# Replacements in a minibinder against UPF0434 protein HYX02_03005

The target is UPF0434 protein HYX02_03005 from Candidatus Woesearchaeota.

Target sequence: MPKNKQKNIEEPIPKDLFDILACPLCRGDLEYTKDKKGLICAGCGAKYPIEEGIPVLLPPKGKSLKYYQ

Starting binder sequence: PPHLSAAERRAIRRLFMRELRRVLRRMRRKIRRMRRAGASRKEVRAFKREIREKIIMLIVIIYHSARAFERAAERLIAELG

Here is the predicted structure of the unmutated complex.
């Protein structure tokens, strides 16, 4: 029996984490990009890379983090 | 920080995934307890939204400071009971 290998290939982020995530800019729903290398917000179109299974949900370079303070 | 080495990224991933698994396990347990106690679907969704905001904050924090991340993750885990 495979050790969840399909999960790593097709779902790089754990399902429970993915289901709870939202866009940090607009709180819209996130979707995987076609190549599964990132997330894109269905609400505002912002794109976020996935690095080693972690979605990098940071504002664009130079943007303030006020939203999280 | 934009200039993380490969070793630093792997360390960040390991730390993040370790603590995230703890948080998600506690969140699932809490949701199960809420449902057994009669919580509505609306109440469960509100709880999930609250935890979502905290997980998003944890993602921001870990790229700033691993120590701050560990403290914040431990606080969230304690809140989840």
């Amino acid at each position: 029996m495979p050790k969840n290998k399909q999960k790593n290939i097709e779902e790089p982020i754990p399902k429970d984490l993915f289901d709870i995530l939202a866009c940090p800019l607009c709180r819209g729903d996130l979707e995987y990009t076609k190549d599964k290398k990132g997330l894109i917000c269905a609400g505002c179109g912002a794109k976020y890379p996935i690095e080693e299974g972690i979605p990098v949900l940071l504002p664009p370079k130079g943007k303030s983090l006020k939203y999280y303070q | 920080p934009p200039h993380l080495s490969a070793a630093e990224r792997r360390a960040i991933r390991r730390l993040f995934m370790r603590e995230l698994r703890r948080v998600l396990r506690r969140m699932r347990r809490k949701i199960r307890r809420m449902r057994r106690a009669g919580a509505s679907r609306k109440e469960v969704r509100a709880f999930k939204r609250e935890i979502r905001e905290k997980i998003i904050m944890l993602i921001v924090i870990i790229y700033h400071s691993a120590r701050a991340f560990e403290r914040a993750a431990e606080r969230l885990i304690a809140e989840l009971g």

All structures and binding outcomes here are computed predictions, not measurements.

## I12R+Y63Q

Problem: The starting binder, our first baseline, has no reliable pose, so no contacts can be assigned to its I12 (helix 1) or Y63 (helix 2). What does I12R+Y63Q do?

Solution: Predicted affinity increases greatly, and this candidate becomes the baseline. Q63 rests against target V56 and L58, while R12 grazes target E51. Glutamine may fit that loop better than a bulky ring, and arginine may suit the acidic neighborhood, but their contributions cannot be separated.

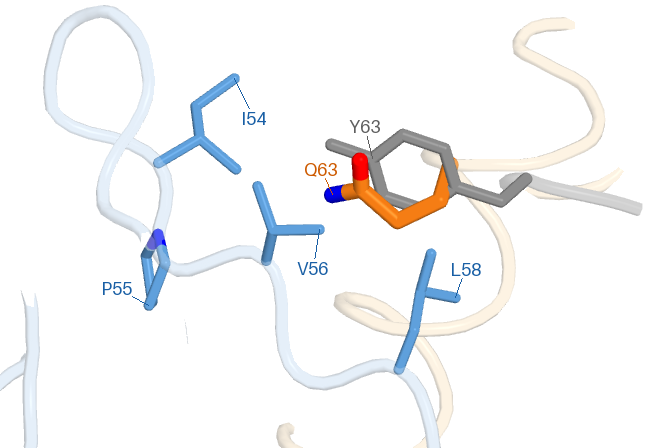
Binder Y63Q, with the old side chain gray, the new one orange, and target I54, P55, V56 and L58 blue. Dashes in these pictures mark polar contacts in a single prediction; some don't hold up in repeat predictions, and the text doesn't count them.

## F16V

Problem: Binder F16, in helix 1, lies against target L17 and I54. How does valine fare in its place?

Solution: Computed binding goes down, and F16 stays. V16 reaches only I54, and binder M17, M27 and R52 lose contact with target G53, I20 and L21, respectively. Valine is probably too short to span this hydrophobic patch.

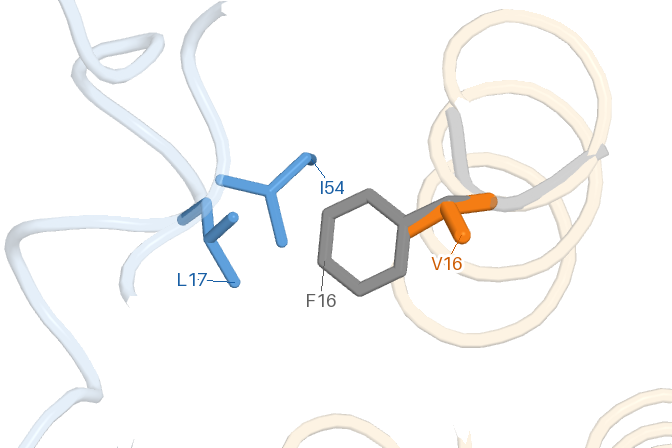
Binder F16V beside target L17 and I54.

## I56Y

Problem: In helix 2, binder I56 brushes target A22, P24 and R27. What follows from tyrosine here?

Solution: Predicted binding is reduced, so the baseline stands. Y56 meets target P24 and L57 and hydrogen-bonds to the A22 backbone. However, the salt bridges from binder R28 to target D16 and binder E53 to target R27 disappear. Accommodating the ring may cost more than it gains, even with binder R21 now pairing with D16.

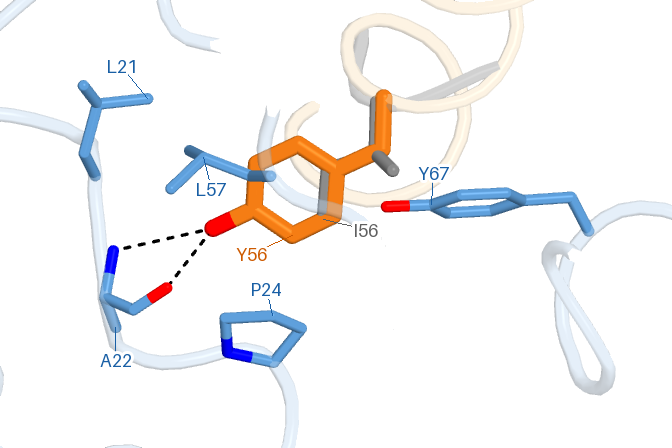
Binder I56Y near target A22, P24 and L57, with the old binder overlaid on the new pose.

## M17N+R52N

Problem: Binder M17 (helix 1) touches target P14 and G53, and binder R52 (helix 2) lies along target I20, L21 and A22. What if both become asparagine?

Solution: This candidate is less likely to bind, by the model, and is set aside. N17 has no lasting contact, while N52 keeps I20 and L21 and hydrogen-bonds to the backbone of L21 and A22. Those bonds apparently cannot make up for lost nonpolar packing, though either replacement could be responsible.

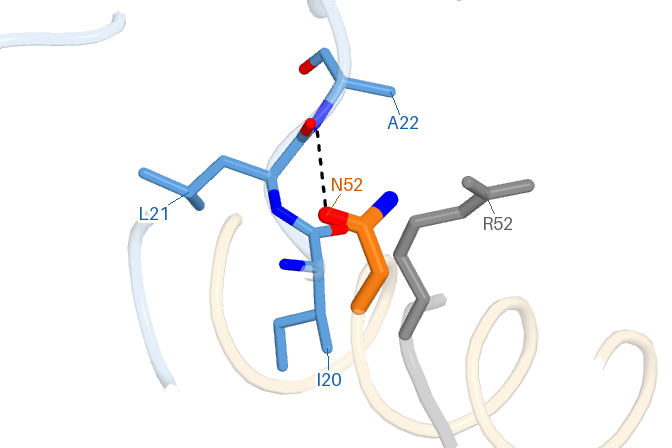
Binder R52N beside target I20, L21 and A22.

## R52N+I55M

Problem: Binder R52 contacts target I20, L21 and A22, and binder I55, a turn further along, also touches I20. How does R52N+I55M compare with the baseline?

Solution: Predicted affinity decreases, and neither replacement is kept. N52 again meets I20 and L21 and hydrogen-bonds to the A22 backbone. M55 shifts to target L17, and binder Q63 loses target V56. R52N is a suspect, being shared with the previous candidate, but is not tested alone.

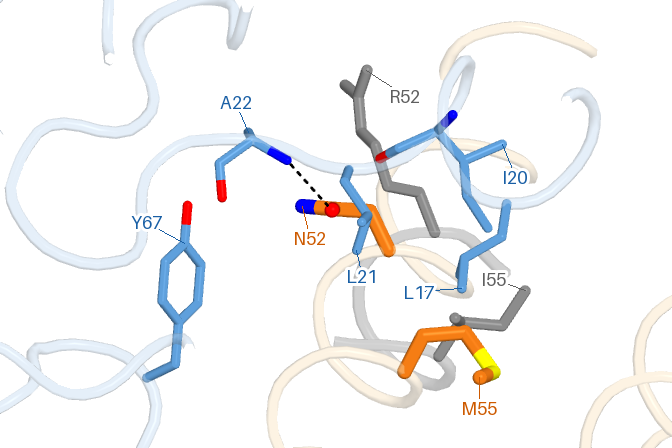
Binder R52N+I55M with target L17, I20, L21, A22 and Y67.

## R9E

Problem: Binder R9, early in helix 1, makes glancing contact with target E52. What does reversing its charge do?

Solution: The replacement is predicted to be damaging, so R9 remains. E9 finds no stable partner, and the binder sits differently. Repulsion from target E51 and E52 is a plausible cause.

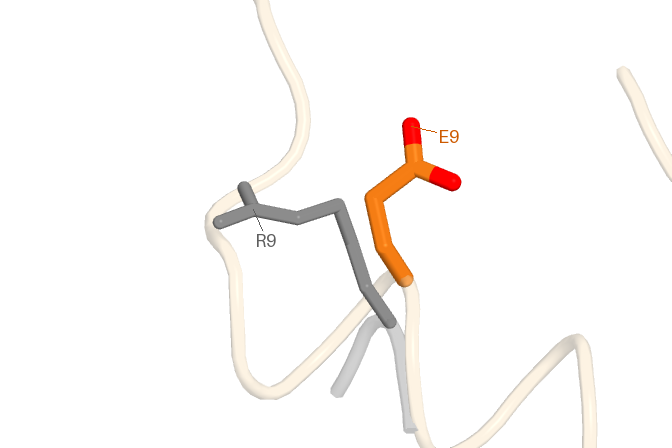
Binder R9E, with the old binder overlaid on the new pose and no target residue near enough to draw.

## R32Q

Problem: Binder R32, in helix 1, has no persistent contact with the target. Does glutamine change anything?

Solution: Predicted binding is essentially unchanged, and the baseline keeps R32. Q32 has no regular partner either, which suggests that the position lies outside the interface.

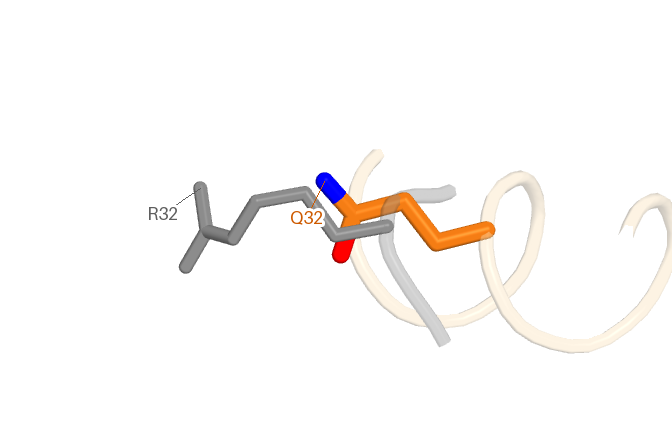
Binder R32Q, with no target residue near enough to draw.

## R13I+K48Y

Problem: Binder R13 (helix 1) leans on target E52, and binder K48 (helix 2) just reaches target I20. What is the effect of R13I+K48Y?

Solution: Computed binding goes down sharply, and the baseline holds. The binder can no longer be placed reliably, so its new contacts are unknown. Losing a positive charge beside E52 may matter, but K48Y could contribute too.

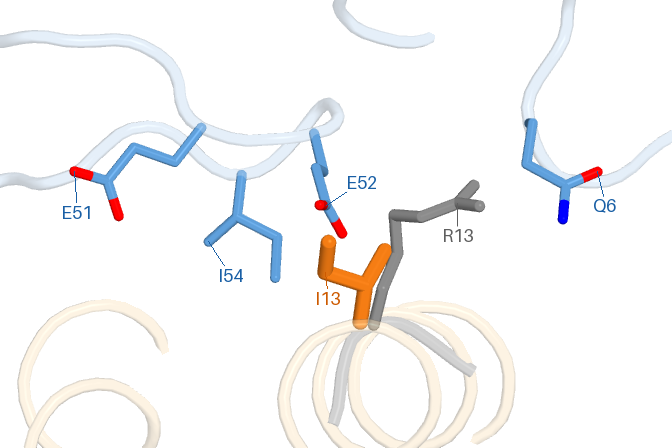
Binder R13I, overlaid on the baseline pose, with target Q6, E51, E52 and I54.

## R12P+L24M

Problem: In helix 1, binder R12 grazes target E51, and binder L24 sits against target D16 and L17. What happens with R12P+L24M?

Solution: Predicted binding is reduced, and both replacements are dropped. The pose changes, leaving P12 without a consistent contact and M24 against target L17 and P55. Proline lacks the backbone NH that a helix uses and may distort helix 1, although its effect is not isolated.

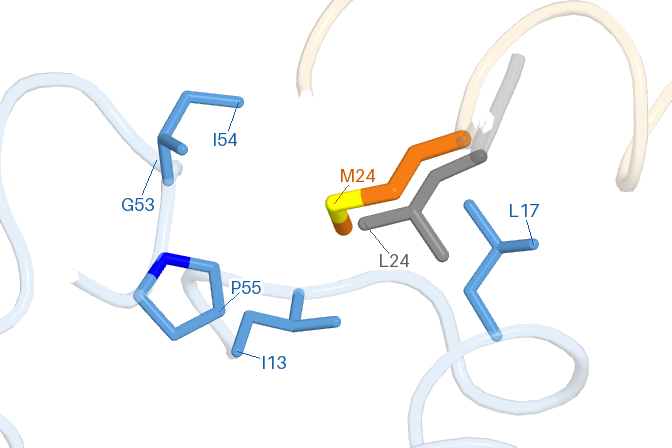
Binder L24M near target L17, I54 and P55, with the old binder overlaid on the new pose.

## R28I

Problem: Binder R28, in helix 1, forms a salt bridge with target D16. How does isoleucine compare?

Solution: Predicted affinity decreases, so R28 is retained. I28 touches target L17 in an altered pose. The charge pair probably helps position the helix in a way that a hydrophobic contact does not.

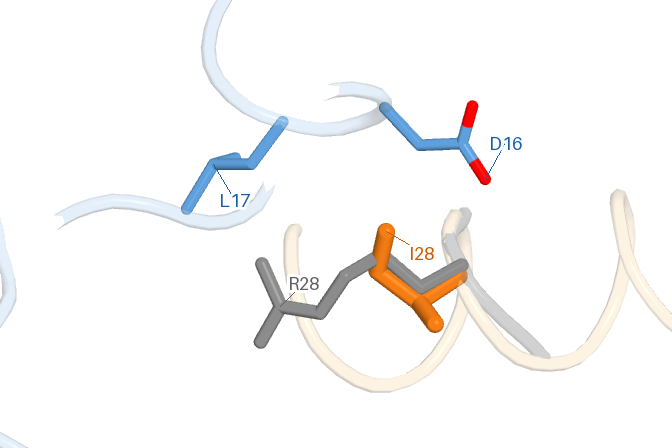
Binder R28I near target D16 and L17, with the old binder overlaid on the new pose.

## V60I

Problem: Binder V60, in helix 2, lightly contacts target L57 and L58. What does the extra carbon of isoleucine do?

Solution: Computed binding goes up substantially, and V60I joins the baseline. I60 itself holds no steady contact, but neighboring binder I59 gains target L17 and L21. The helix may settle more snugly, though the contacts at position 60 do not explain so large a gain.

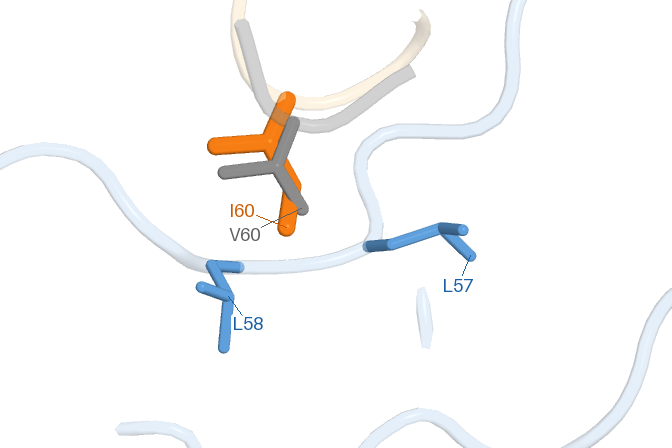
Binder V60I beside target L57 and L58.

## R13A+R52Y

Problem: Binder R13 now both touches target E52 and hydrogen-bonds to its backbone, while binder R52 covers target I20, L21 and A22. How does R13A+R52Y fare?

Solution: By the model, this candidate is far less likely to bind, and it is not kept. No dependable pose emerges. Alanine cannot supply the side-chain hydrogen bond, and a rigid ring may fit poorly where arginine bends. Either could account for the result.

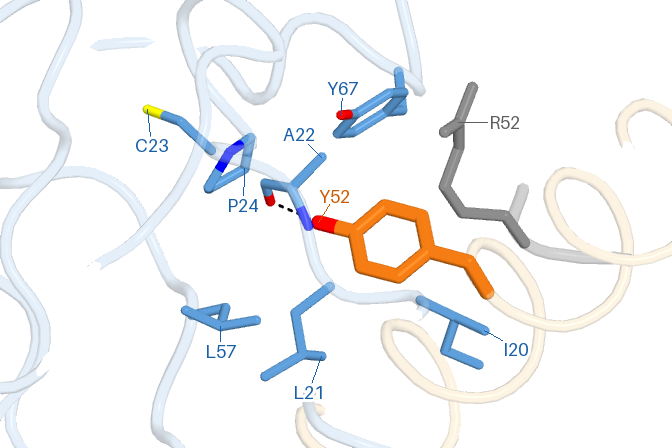
Binder R52Y with target I20, L21, A22, P24 and L57.

## R52E

Problem: Binder R52 still lies along target I20, L21 and A22. What if it alone changes, to glutamate?

Solution: Predicted affinity decreases steeply, and R52 stays. E52 of the binder keeps only I20, binder I59 loses target L17 and L21, and binder R49 comes close to the like-charged target R27. A shorter, acidic side chain probably suits this stretch of nonpolar groups and backbone carbonyls poorly.

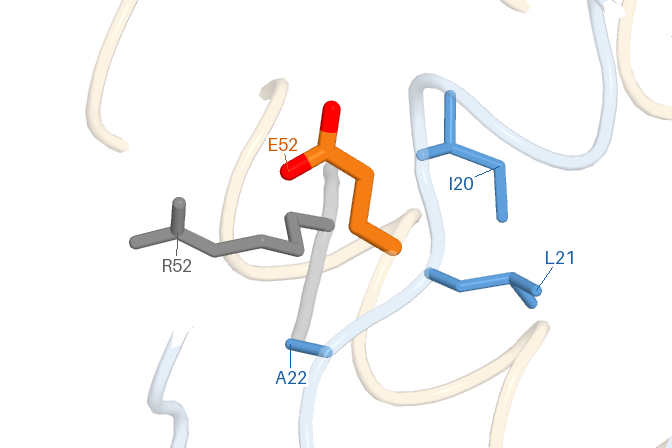
Binder R52E beside target I20, L21 and A22.

## R13Q+I60E

Problem: Binder R13 contacts target E52 and hydrogen-bonds to its backbone, whereas binder I60 has no regular partner. What comes of R13Q+I60E?

Solution: The pair is predicted to be very damaging, leaving the baseline as it is. The pose is too uncertain to read contacts from. Removing the charge near E52 and placing an acid near target L57 and L58 are both possible causes.

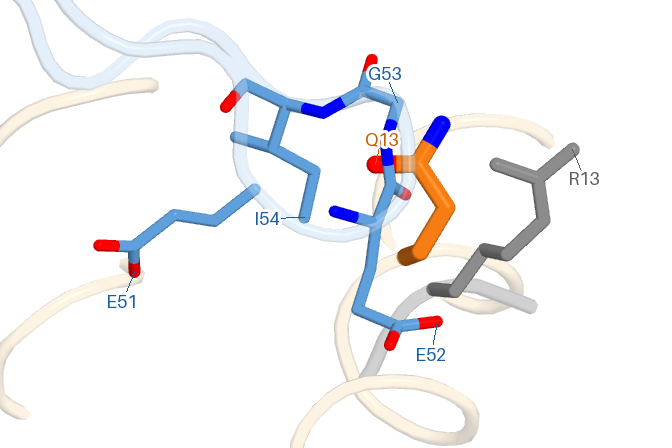
Binder R13Q, overlaid on the baseline pose, with target E51, E52, G53 and I54.

## M17L+L20M

Problem: In helix 1, binder M17 touches target P14 and G53, and binder L20 touches target L17. What does exchanging their side chains do?

Solution: Predicted binding is improved, and this candidate becomes the baseline. Binder L17 keeps target P14, while binder M20 keeps target L17 and is joined there by binder L24. Both positions remain hydrophobic and may simply fit better, but neither replacement can be credited alone.

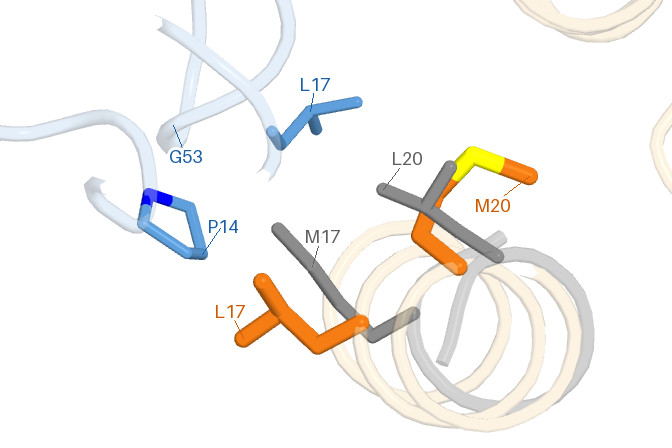
Binder M17L+L20M with target P14, L17 and G53.

## F16W+R52F

Problem: Binder F16 spans target L17 and I54. Binder R52 now contacts target I20 and A22 and hydrogen-bonds to the I20 backbone. What is expected from F16W+R52F?

Solution: Computed binding goes down, so neither is adopted. W16 adds target P55 and a hydrogen bond to the target G53 backbone. F52 meets target L21, A22 and L57 but gives up I20. Binder M20 and I55 lose target L17 and I20, respectively, and binder R49 approaches target R27. The rings may gain contacts at their neighbors' expense.

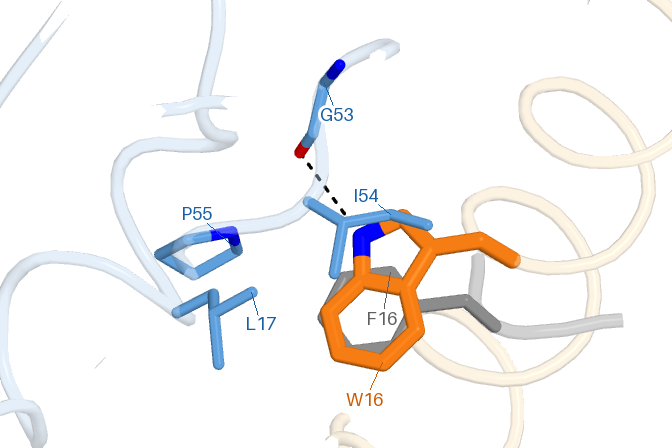
Binder F16W with target L17, G53, I54 and P55.

## R9L+R12F

Problem: In this baseline, binder R9 rests on target E52, and binder R12 skims target I54. How does R9L+R12F compare?

Solution: Predicted binding is greatly reduced, and both arginines stay. L9 has no lasting contact, while F12 settles on I54, which binder I62 no longer touches. Losing positive charge near target E51 and E52 is a likely factor, though the replacements are not separated.

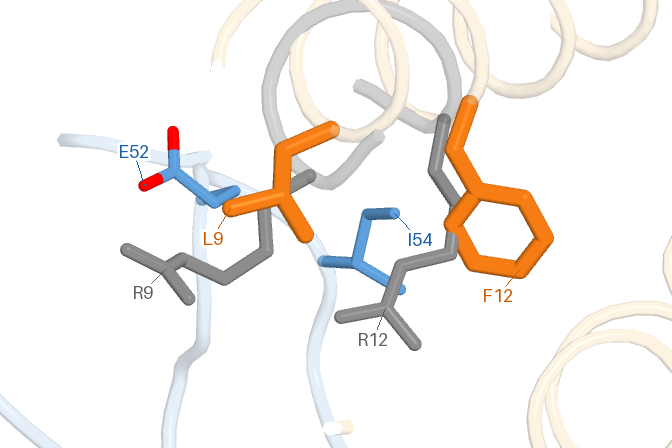
Binder R9L+R12F beside target E52 and I54.

## What the target wants from a binder

The best design overall carries I12R+M17L+L20M+V60I+Y63Q. It has a confidently modelled interface, and its predicted binding is far better than that of the start.

Final sequence: PPHLSAAERRARRRLFLREMRRVLRRMRRKIRRMRRAGASRKEVRAFKREIREKIIMLIIIIQHSARAFERAAERLIAELG

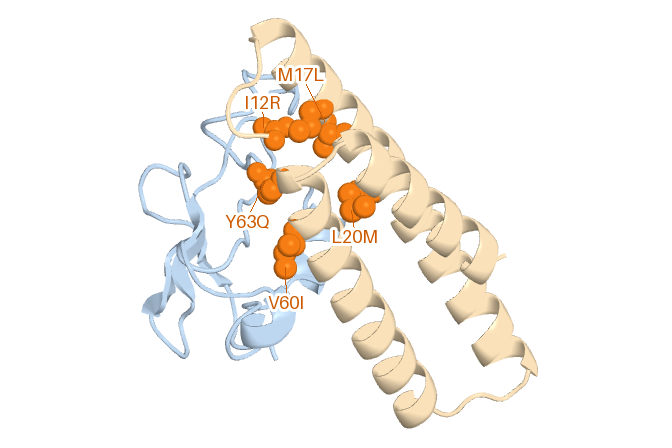
The final complex, with the target pale blue, the binder pale orange and side chains that differ from the start as orange spheres.

The predictions favor a hydrophobic center. On helix 1, binder F16, L17, M20, L24 and M27 cover target P14, L17, I20 and I54. On helix 2, binder I55, I59, I60 and I62 cover target I20, L21, I54, P55 and L57, with binder Q63 against target V56 and L58. Size appears to matter: phenylalanine is preferred to valine at binder position 16, and isoleucine to valine at 60.

Around this center, the predictions favor complementary charges: binder R9 and R13 at target E52, binder R28 at target D16, and binder E53 at target R27. Binder position 52 does best with arginine, which offers both packing and a hydrogen bond to the target backbone.

They disfavor glutamate at binder positions 9 and 52, isoleucine at 28 and tyrosine at 56. Paired replacements also caution, less directly, against losing R13, putting proline in helix 1, or making positions 17 and 60 polar. Extra contacts or hydrogen bonds are no guarantee of better predicted binding when existing interactions are lost.